Biochemist: The target is Cryptic plasmid protein A from Betaproteobacteria.

Target sequence: MLLIENVKDQVIVDWLKSEFSDAELAAAVSQLAGQRRPYVSNVVKALGVTVPPDVSAKASRAVAADALASMRKNLG

Starting minibinder sequence: SDAAEEAAAQAEANAYPGGPQYLSNAELDALIDKIMKKAGQKPSPMIRMIRKFVKKQLRKISKSYIEKHLDEIIDEVAEIVRKAT

Predicted complex (target, then binder):
Amino acid sequence: MLLIENVKDQVIVDWLKSEFSDAELAAAVSQLAGQRRPYVSNVVKALGVTVPPDVSAKASRAVAADALASMRKNLG
Amino acid sequence: SDAAEEAAAQAEANAYPGGPQYLSNAELDALIDKIMKKAGQKPSPMIRMIRKFVKKQLRKISKSYIEKHLDEIIDEVAEIVRKAT
Repeated sequence: MLLIENVKDQVIVDWLKSEFSDAELAAAVSQLAGQRRPYVSNVVKALGVTVPPDVSAKASRAVAADALASMRKNLG
Repeated sequence: SDAAEEAAAQAEANAYPGGPQYLSNAELDALIDKIMKKAGQKPSPMIRMIRKFVKKQLRKISKSYIEKHLDEIIDEVAEIVRKAT
């Protein structure tokens, strides 16, 4: 249903679930059906909301941590 | 231009209202040059491969995060590169 591809998406999805009911999220996903895949970015747009700066910053921190960890693992 | 086209497509696919901006290819190359210099690295086939992988990872990180944590990122990635070589 809702497509989560990375740590950024998971942070944003956690926020969406804190702001919207399961029914509202399902309606947004249904609105996309047949037109677009239900990626997190498309669901945010369908809901007509803007990701708050603190949530966006949290997502950016998670991505940075994951990228640095990947470099340590694969190069180290 | 293929790398620029791929970067633009990735940014568009990940774009959302309230989402961050990302470094351009030129900005990434400049950052990686600083990292490799700090790591004491010279051009080589191995360093070319490491550079490519590092660029792939740094492309994922928001521009604002990199700017806020620039010295930390340079130091940490340079240390990772030094240990890898």

Everything we say about structures and binding comes from computational predictions, not from measurements.

What happens with A84K, in the binder's fourth helix?

Structural biologist: Predicted affinity stays about the same. Alanine rests against the target's L75, and lysine keeps that contact, presumably through the hydrocarbon part of its side chain. Its positive charge finds no partner. The starting sequence remains our working design, the one each new mutation is made in and compared with.

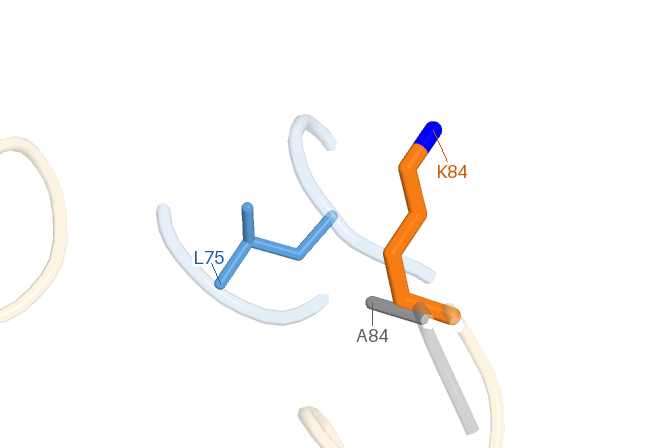
A84K beside the target's L75, with the old side chain in gray, the new one in orange and target residues in blue. In every panel, a dashed line is a polar contact in that particular model; the text goes by what most predictions agree on, which may be fewer bonds.

Biochemist: And the opposite charge at that position, A84E?

Structural biologist: That is also predicted to leave binding essentially unchanged. Glutamate lies against the target's L75 just as alanine does. With either charge tolerated, this spot near the binder's end seems to have little electrostatic preference. We keep alanine.

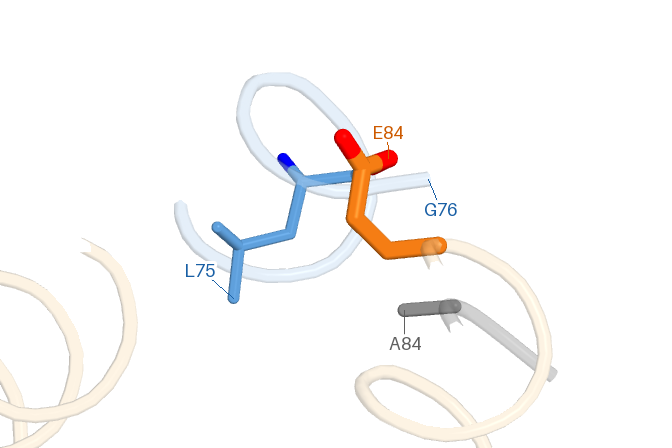
A84E with the target's L75 and G76.

Biochemist: What does G19L do, in the loop after the binder's first helix?

Structural biologist: This variant is expected to bind about as well as the working design. Glycine only grazes the target's S56, whereas leucine reaches K8, V51 and S56. The binder's E12 also gains packing and a salt bridge with target K8, and its Y16 gains a hydrogen bond to target D9. The extra contacts bring no evident net benefit, so leucine is not adopted.

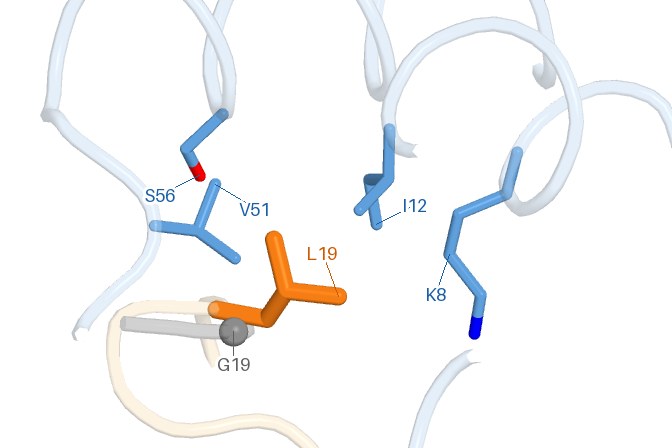
G19L with the target's K8, I12, V51 and S56.

Biochemist: How about L70F, in the fourth helix?

Structural biologist: It is predicted to strengthen binding. Neither leucine nor phenylalanine makes a lasting contact with the target, so the contacts don't explain the gain. The larger aromatic side chain might fit better between the binder's own helices and steady its binding surface, but that is conjecture. L70F joins the working design.

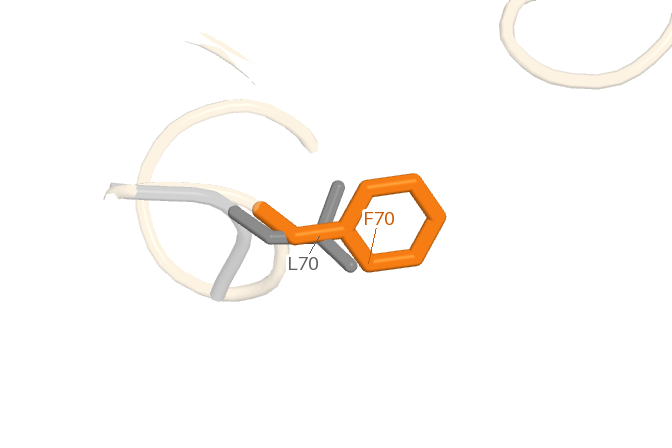
L70F, with no target residue near enough to be drawn.

Biochemist: Back in the loop, what is the effect of Y16D?

Structural biologist: Predicted affinity decreases. Tyrosine nestles against the target's K8, I12, S41 and V51, while the short, charged aspartate holds no consistent contact. The binder shifts on the target, too. Its P17 loses both the packing with target T50 and the backbone hydrogen bond with target V51, and its G18 loses the bond to target S56. The disturbance thus spreads along the loop, and we retain tyrosine.

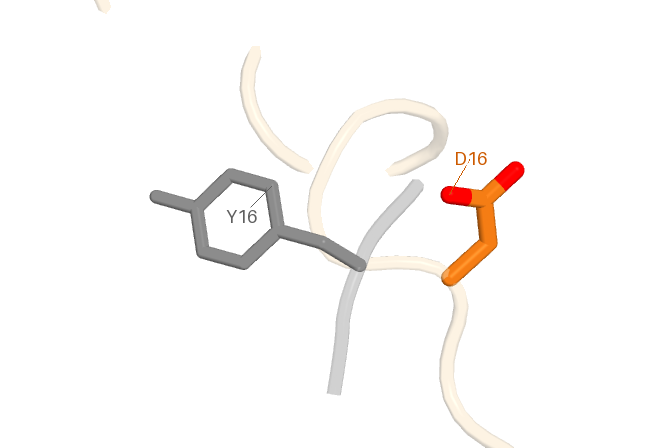
Y16D, with the old binder overlaid on the new pose and no target residue close enough to show.

Biochemist: What about P20E, farther along that loop?

Structural biologist: No appreciable change in binding is predicted. Proline skims the target's S56 and S60, and glutamate makes a hydrogen bond to S56. However, the binder's G18 loses its own bond to that serine. The binder's Y16 also trades packing with target V51 for V40 and gains a hydrogen bond to target D9. Gains and losses may simply cancel, and proline stays.

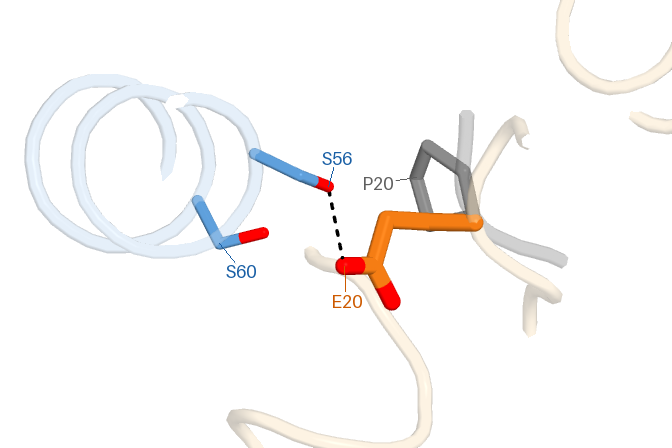
P20E with the target's S56 and S60.

Biochemist: How does N14Q fare, in the first helix?

Structural biologist: Predicted affinity holds level. In the working design, asparagine has no persistent partner on the target. Glutamine carries the same amide one carbon farther out, but only brushes the target's K45, which is probably too little to matter. The mutation is left out.

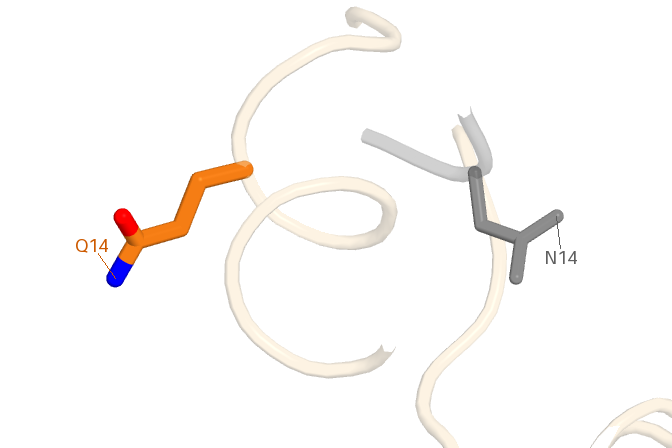
N14Q, with the old binder superimposed on the new pose and no target residue within drawing range.

Biochemist: And E76Y, in the fourth helix?

Structural biologist: It is expected to be a comparable binder. Glutamate lies against the target's L68 and R72 and forms a salt bridge with the arginine. Tyrosine keeps the packing and replaces the bridge with hydrogen bonds to R72 and the backbone of L68. The binder's L58 and I61 also pick up contacts with target M71 and L68, respectively. One arrangement appears as serviceable as the other, so glutamate remains.

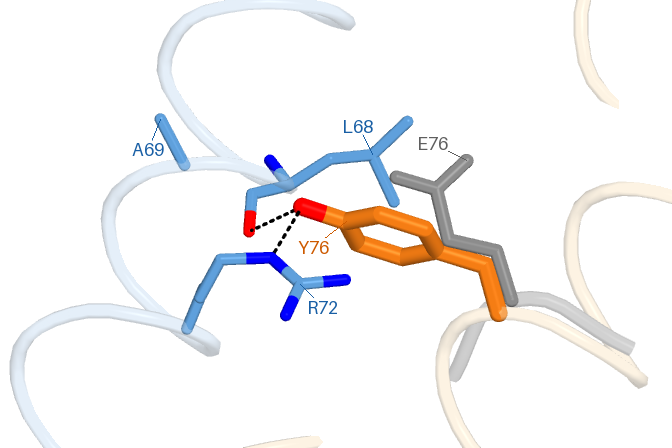
E76Y with the target's L68, A69 and R72.

Biochemist: Turning to the third helix, what does F53N do?

Structural biologist: It is predicted neither to improve nor to impair binding. Phenylalanine spans the target's S70, M71, N74 and L75, while the small, polar asparagine reaches only L75. The binder's L58 now meets target M71, which may make up for some of the lost hydrophobic cover. The working design keeps phenylalanine.

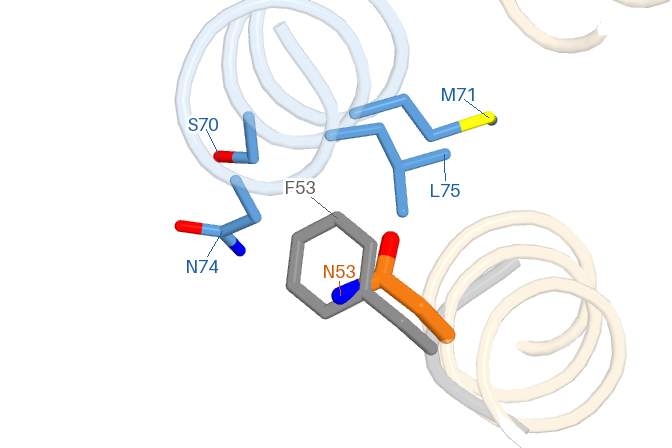
F53N with the target's S70, M71, N74 and L75.

Biochemist: What if position 76 takes an amide, with E76Q?

Structural biologist: Predicted affinity is much as before. Glutamine gives up the salt bridge and the packing against the target's L68 and R72, but forms a hydrogen bond to R72. Together with E76Y, this suggests that a neutral polar partner serves that arginine about as well as a charged one. We stay with glutamate.

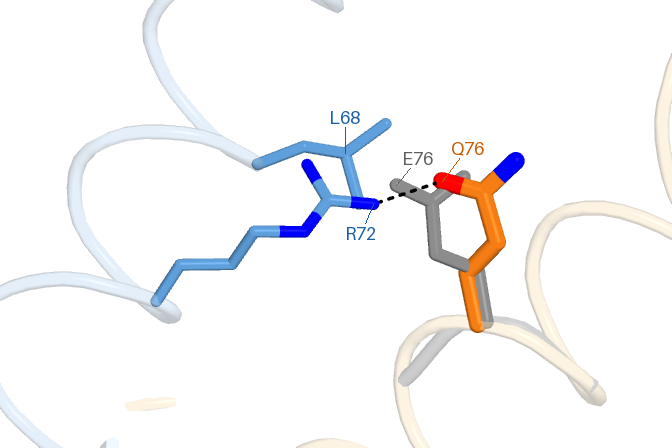
E76Q with the target's L68 and R72.

Biochemist: What comes of G19S in the loop?

Structural biologist: Binding is predicted to be about the same. Glycine's faint touch on the target's S56 disappears, and serine's hydroxyl finds no regular partner on the target. Little changes hands at the interface, and serine is not carried forward.

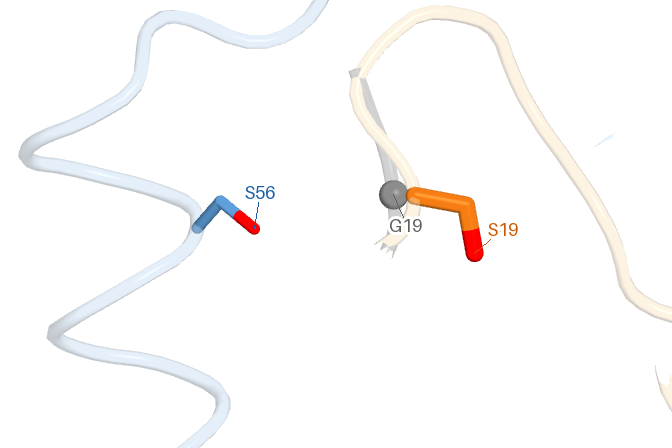
G19S with the target's S56.

Biochemist: And Y16I, in the same loop?

Structural biologist: This variant is expected to bind with similar strength. Isoleucine loses tyrosine's contacts with the target's K8, I12, S41 and V51, and the binder's P17 comes away from target T50. Aspartate loses those too, but with isoleucine the loop keeps its backbone hydrogen bonds to target V51 and S56. I infer that the seating of the loop matters more than the aromatic ring itself. Tyrosine stays in place.

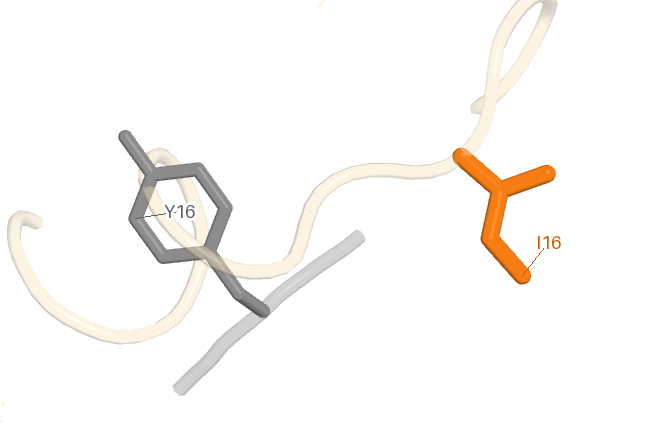
Y16I, with the old binder laid over the new pose and no target residue near enough to appear.

Biochemist: What does the mutation G19A give?

Structural biologist: Predicted affinity increases. Glycine grazes the target's S56 and alanine has no steady contact, so direct interactions offer no explanation. Alanine restricts the backbone more than glycine and might favor the loop's bound shape. Yet leucine and serine restrict it too, without a predicted gain, so any such effect would have to be particular to the small methyl group. The working design now carries G19A+L70F.

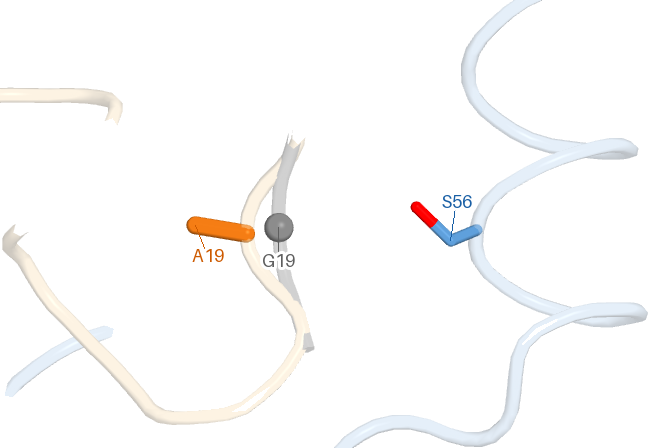
G19A with the target's S56.

Biochemist: How about A15Q, at the end of the first helix?

Structural biologist: It is predicted to weaken binding. Alanine's backbone forms a hydrogen bond to the target's K45. Glutamine preserves that bond and adds packing against target S41, so the contacts don't account for the decline. Possibly its amide sheds water without gaining a hydrogen bond in return. We keep alanine.

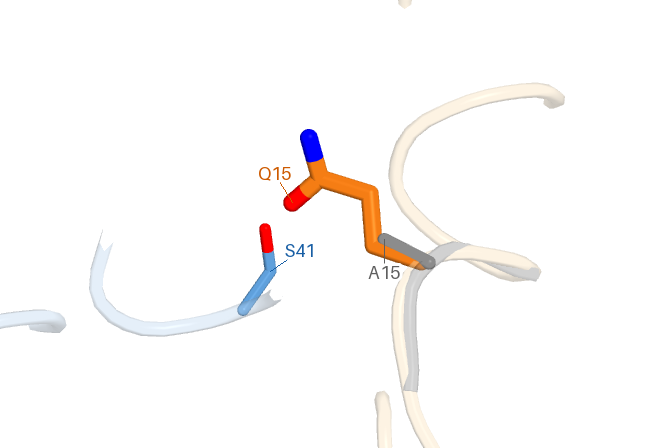
A15Q with the target's S41.

Biochemist: What happens with P17L, in the loop?

Structural biologist: That variant is expected to be a much weaker binder. Proline sits against the target's T50 and shares a backbone-to-backbone hydrogen bond with V51. Leucine instead contacts target I12, S41 and V44, and its backbone bonds to S56.

The neighbors rearrange as well. The binder's E12 moves its salt bridge from target K8 to K45, its A15 loses the bond to K45, and its Y16 leaves target I12. A new hydrogen bond from binder Q10 to target S41 apparently cannot compensate. Proline's ring constrains the backbone, and it probably holds this loop in register with the target. It stays in the working design.

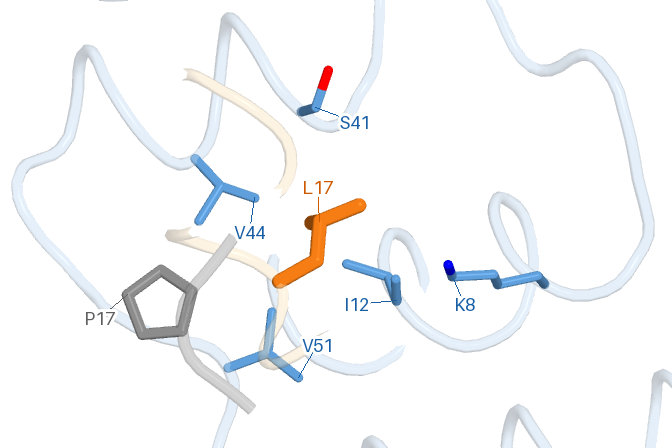
P17L with the target's K8, I12, S41, V44 and V51, the old binder overlaid on the new pose.

Biochemist: And E12D, in the first helix?

Structural biologist: It is predicted to impair binding. Glutamate forms a salt bridge with the target's K8, whereas aspartate, one carbon shorter, pairs with K45. The binder's E6 and Q10 gain contacts with target R37 and Y39, respectively, but its Y22 loses a hydrogen bond to target K8 and its Y65 parts from target S60. Since the charge is unchanged, reach seems to decide which lysine is engaged and how the surroundings settle. Glutamate is retained.

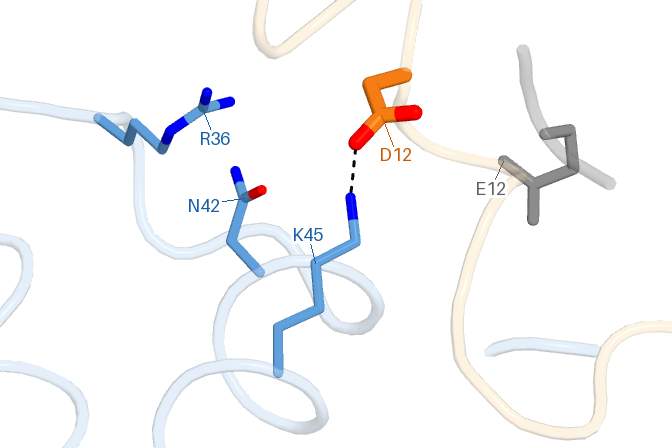
E12D with the target's R36, N42 and K45, the old binder superimposed on the new pose.

Biochemist: What does Q57K do in the third helix?

Structural biologist: Predicted affinity hardly moves. Glutamine leans on the target's M71. Lysine does the same and adds packing and a hydrogen bond with target S70, while the binder's F53 loses its contact with that serine. This looks like one neighbor taking over from another, and the mutation is not kept.

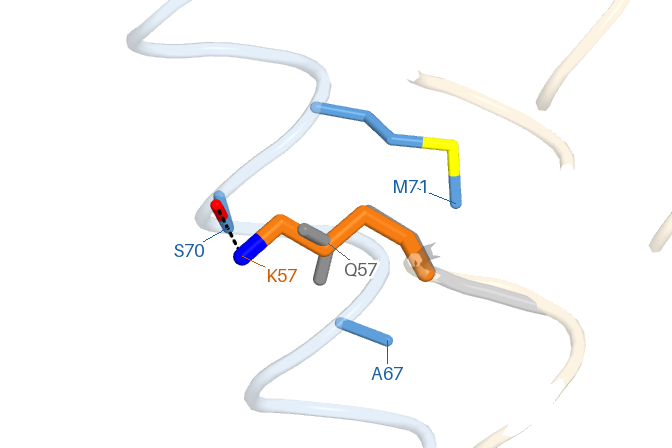
Q57K with the target's A67, S70 and M71.

Biochemist: And a shorter side chain there, Q57N?

Structural biologist: It is expected to bind on a par with the working design. Asparagine still reaches the target's M71, and the binder's F53 again lets go of target S70. All three side chains at position 57 touch the methionine, which may be why length and charge make so little difference. Glutamine remains.

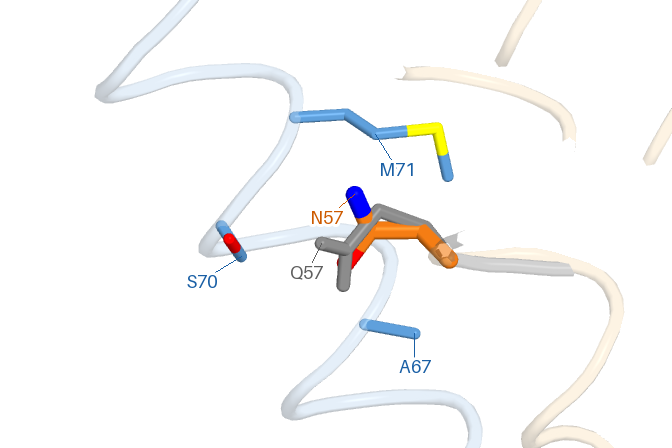
Q57N with the target's A67, S70 and M71.

Biochemist: What about F53L, one turn earlier in that helix?

Structural biologist: It is predicted to leave binding about where it is. Of phenylalanine's contacts with the target's S70, M71, N74 and L75, leucine keeps only L75. As with asparagine here, the binder's L58 gains a contact with target M71, suggesting that the helix can cover the methionine in more than one way. We keep phenylalanine.

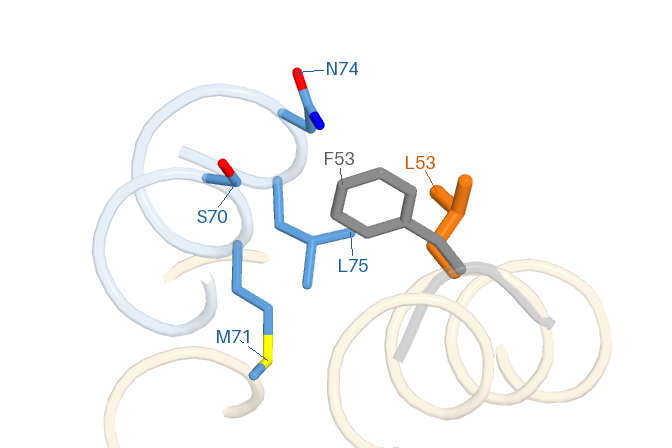
F53L with the target's S70, M71, N74 and L75.

Biochemist: Which design comes out best overall?

Structural biologist: The one carrying G19A+L70F, which is expected to be a much stronger binder than the starting design. Its interface is predicted with confidence, although neither new side chain makes a steady contact with the target.

Final sequence: SDAAEEAAAQAEANAYPGAPQYLSNAELDALIDKIMKKAGQKPSPMIRMIRKFVKKQLRKISKSYIEKHFDEIIDEVAEIVRKAT

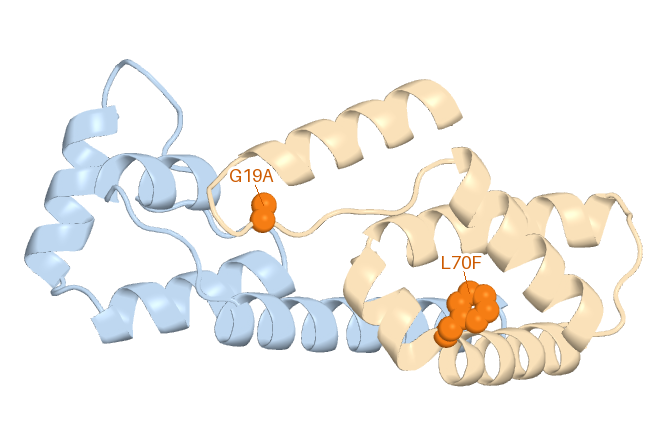
The whole final complex, with the target in pale blue, the binder in pale orange and the side chains changed by G19A+L70F as orange spheres.

Biochemist: So what does this target want from a binder?

Structural biologist: The predictions favor a binder that engages two patches. The more sensitive one is met by the first helix and the following loop. There they favor proline at binder position 17, with backbone hydrogen bonds from the binder's A15, P17 and G18 to the target's K45, V51 and S56, respectively. They also favor glutamate at 12, which joins the binder's Y22 in holding target K8, along with tyrosine or isoleucine at 16 and alanine at 15 and 19.

The other patch is the target helix running from S60 to L75. The binder's I50, F53, V54, Q57, V77, I80 and A84 form a largely hydrophobic surface around target M71 and L75, while its I61, S62 and Y65 meet the stretch from S60 to A67. Several of these are never varied, so their importance is inferred from contacts alone. Binder positions 53, 57 and 84 tolerate different side chains, and 76 accepts charged or neutral hydrogen-bonding partners for target R72. Away from the interface, phenylalanine is preferred to leucine at binder position 70.

The predictions argue against aspartate at binder positions 12 and 16, glutamine at 15 and, above all, leucine at 17. They favor preserving the way the loop sits on the target over simply adding contacts.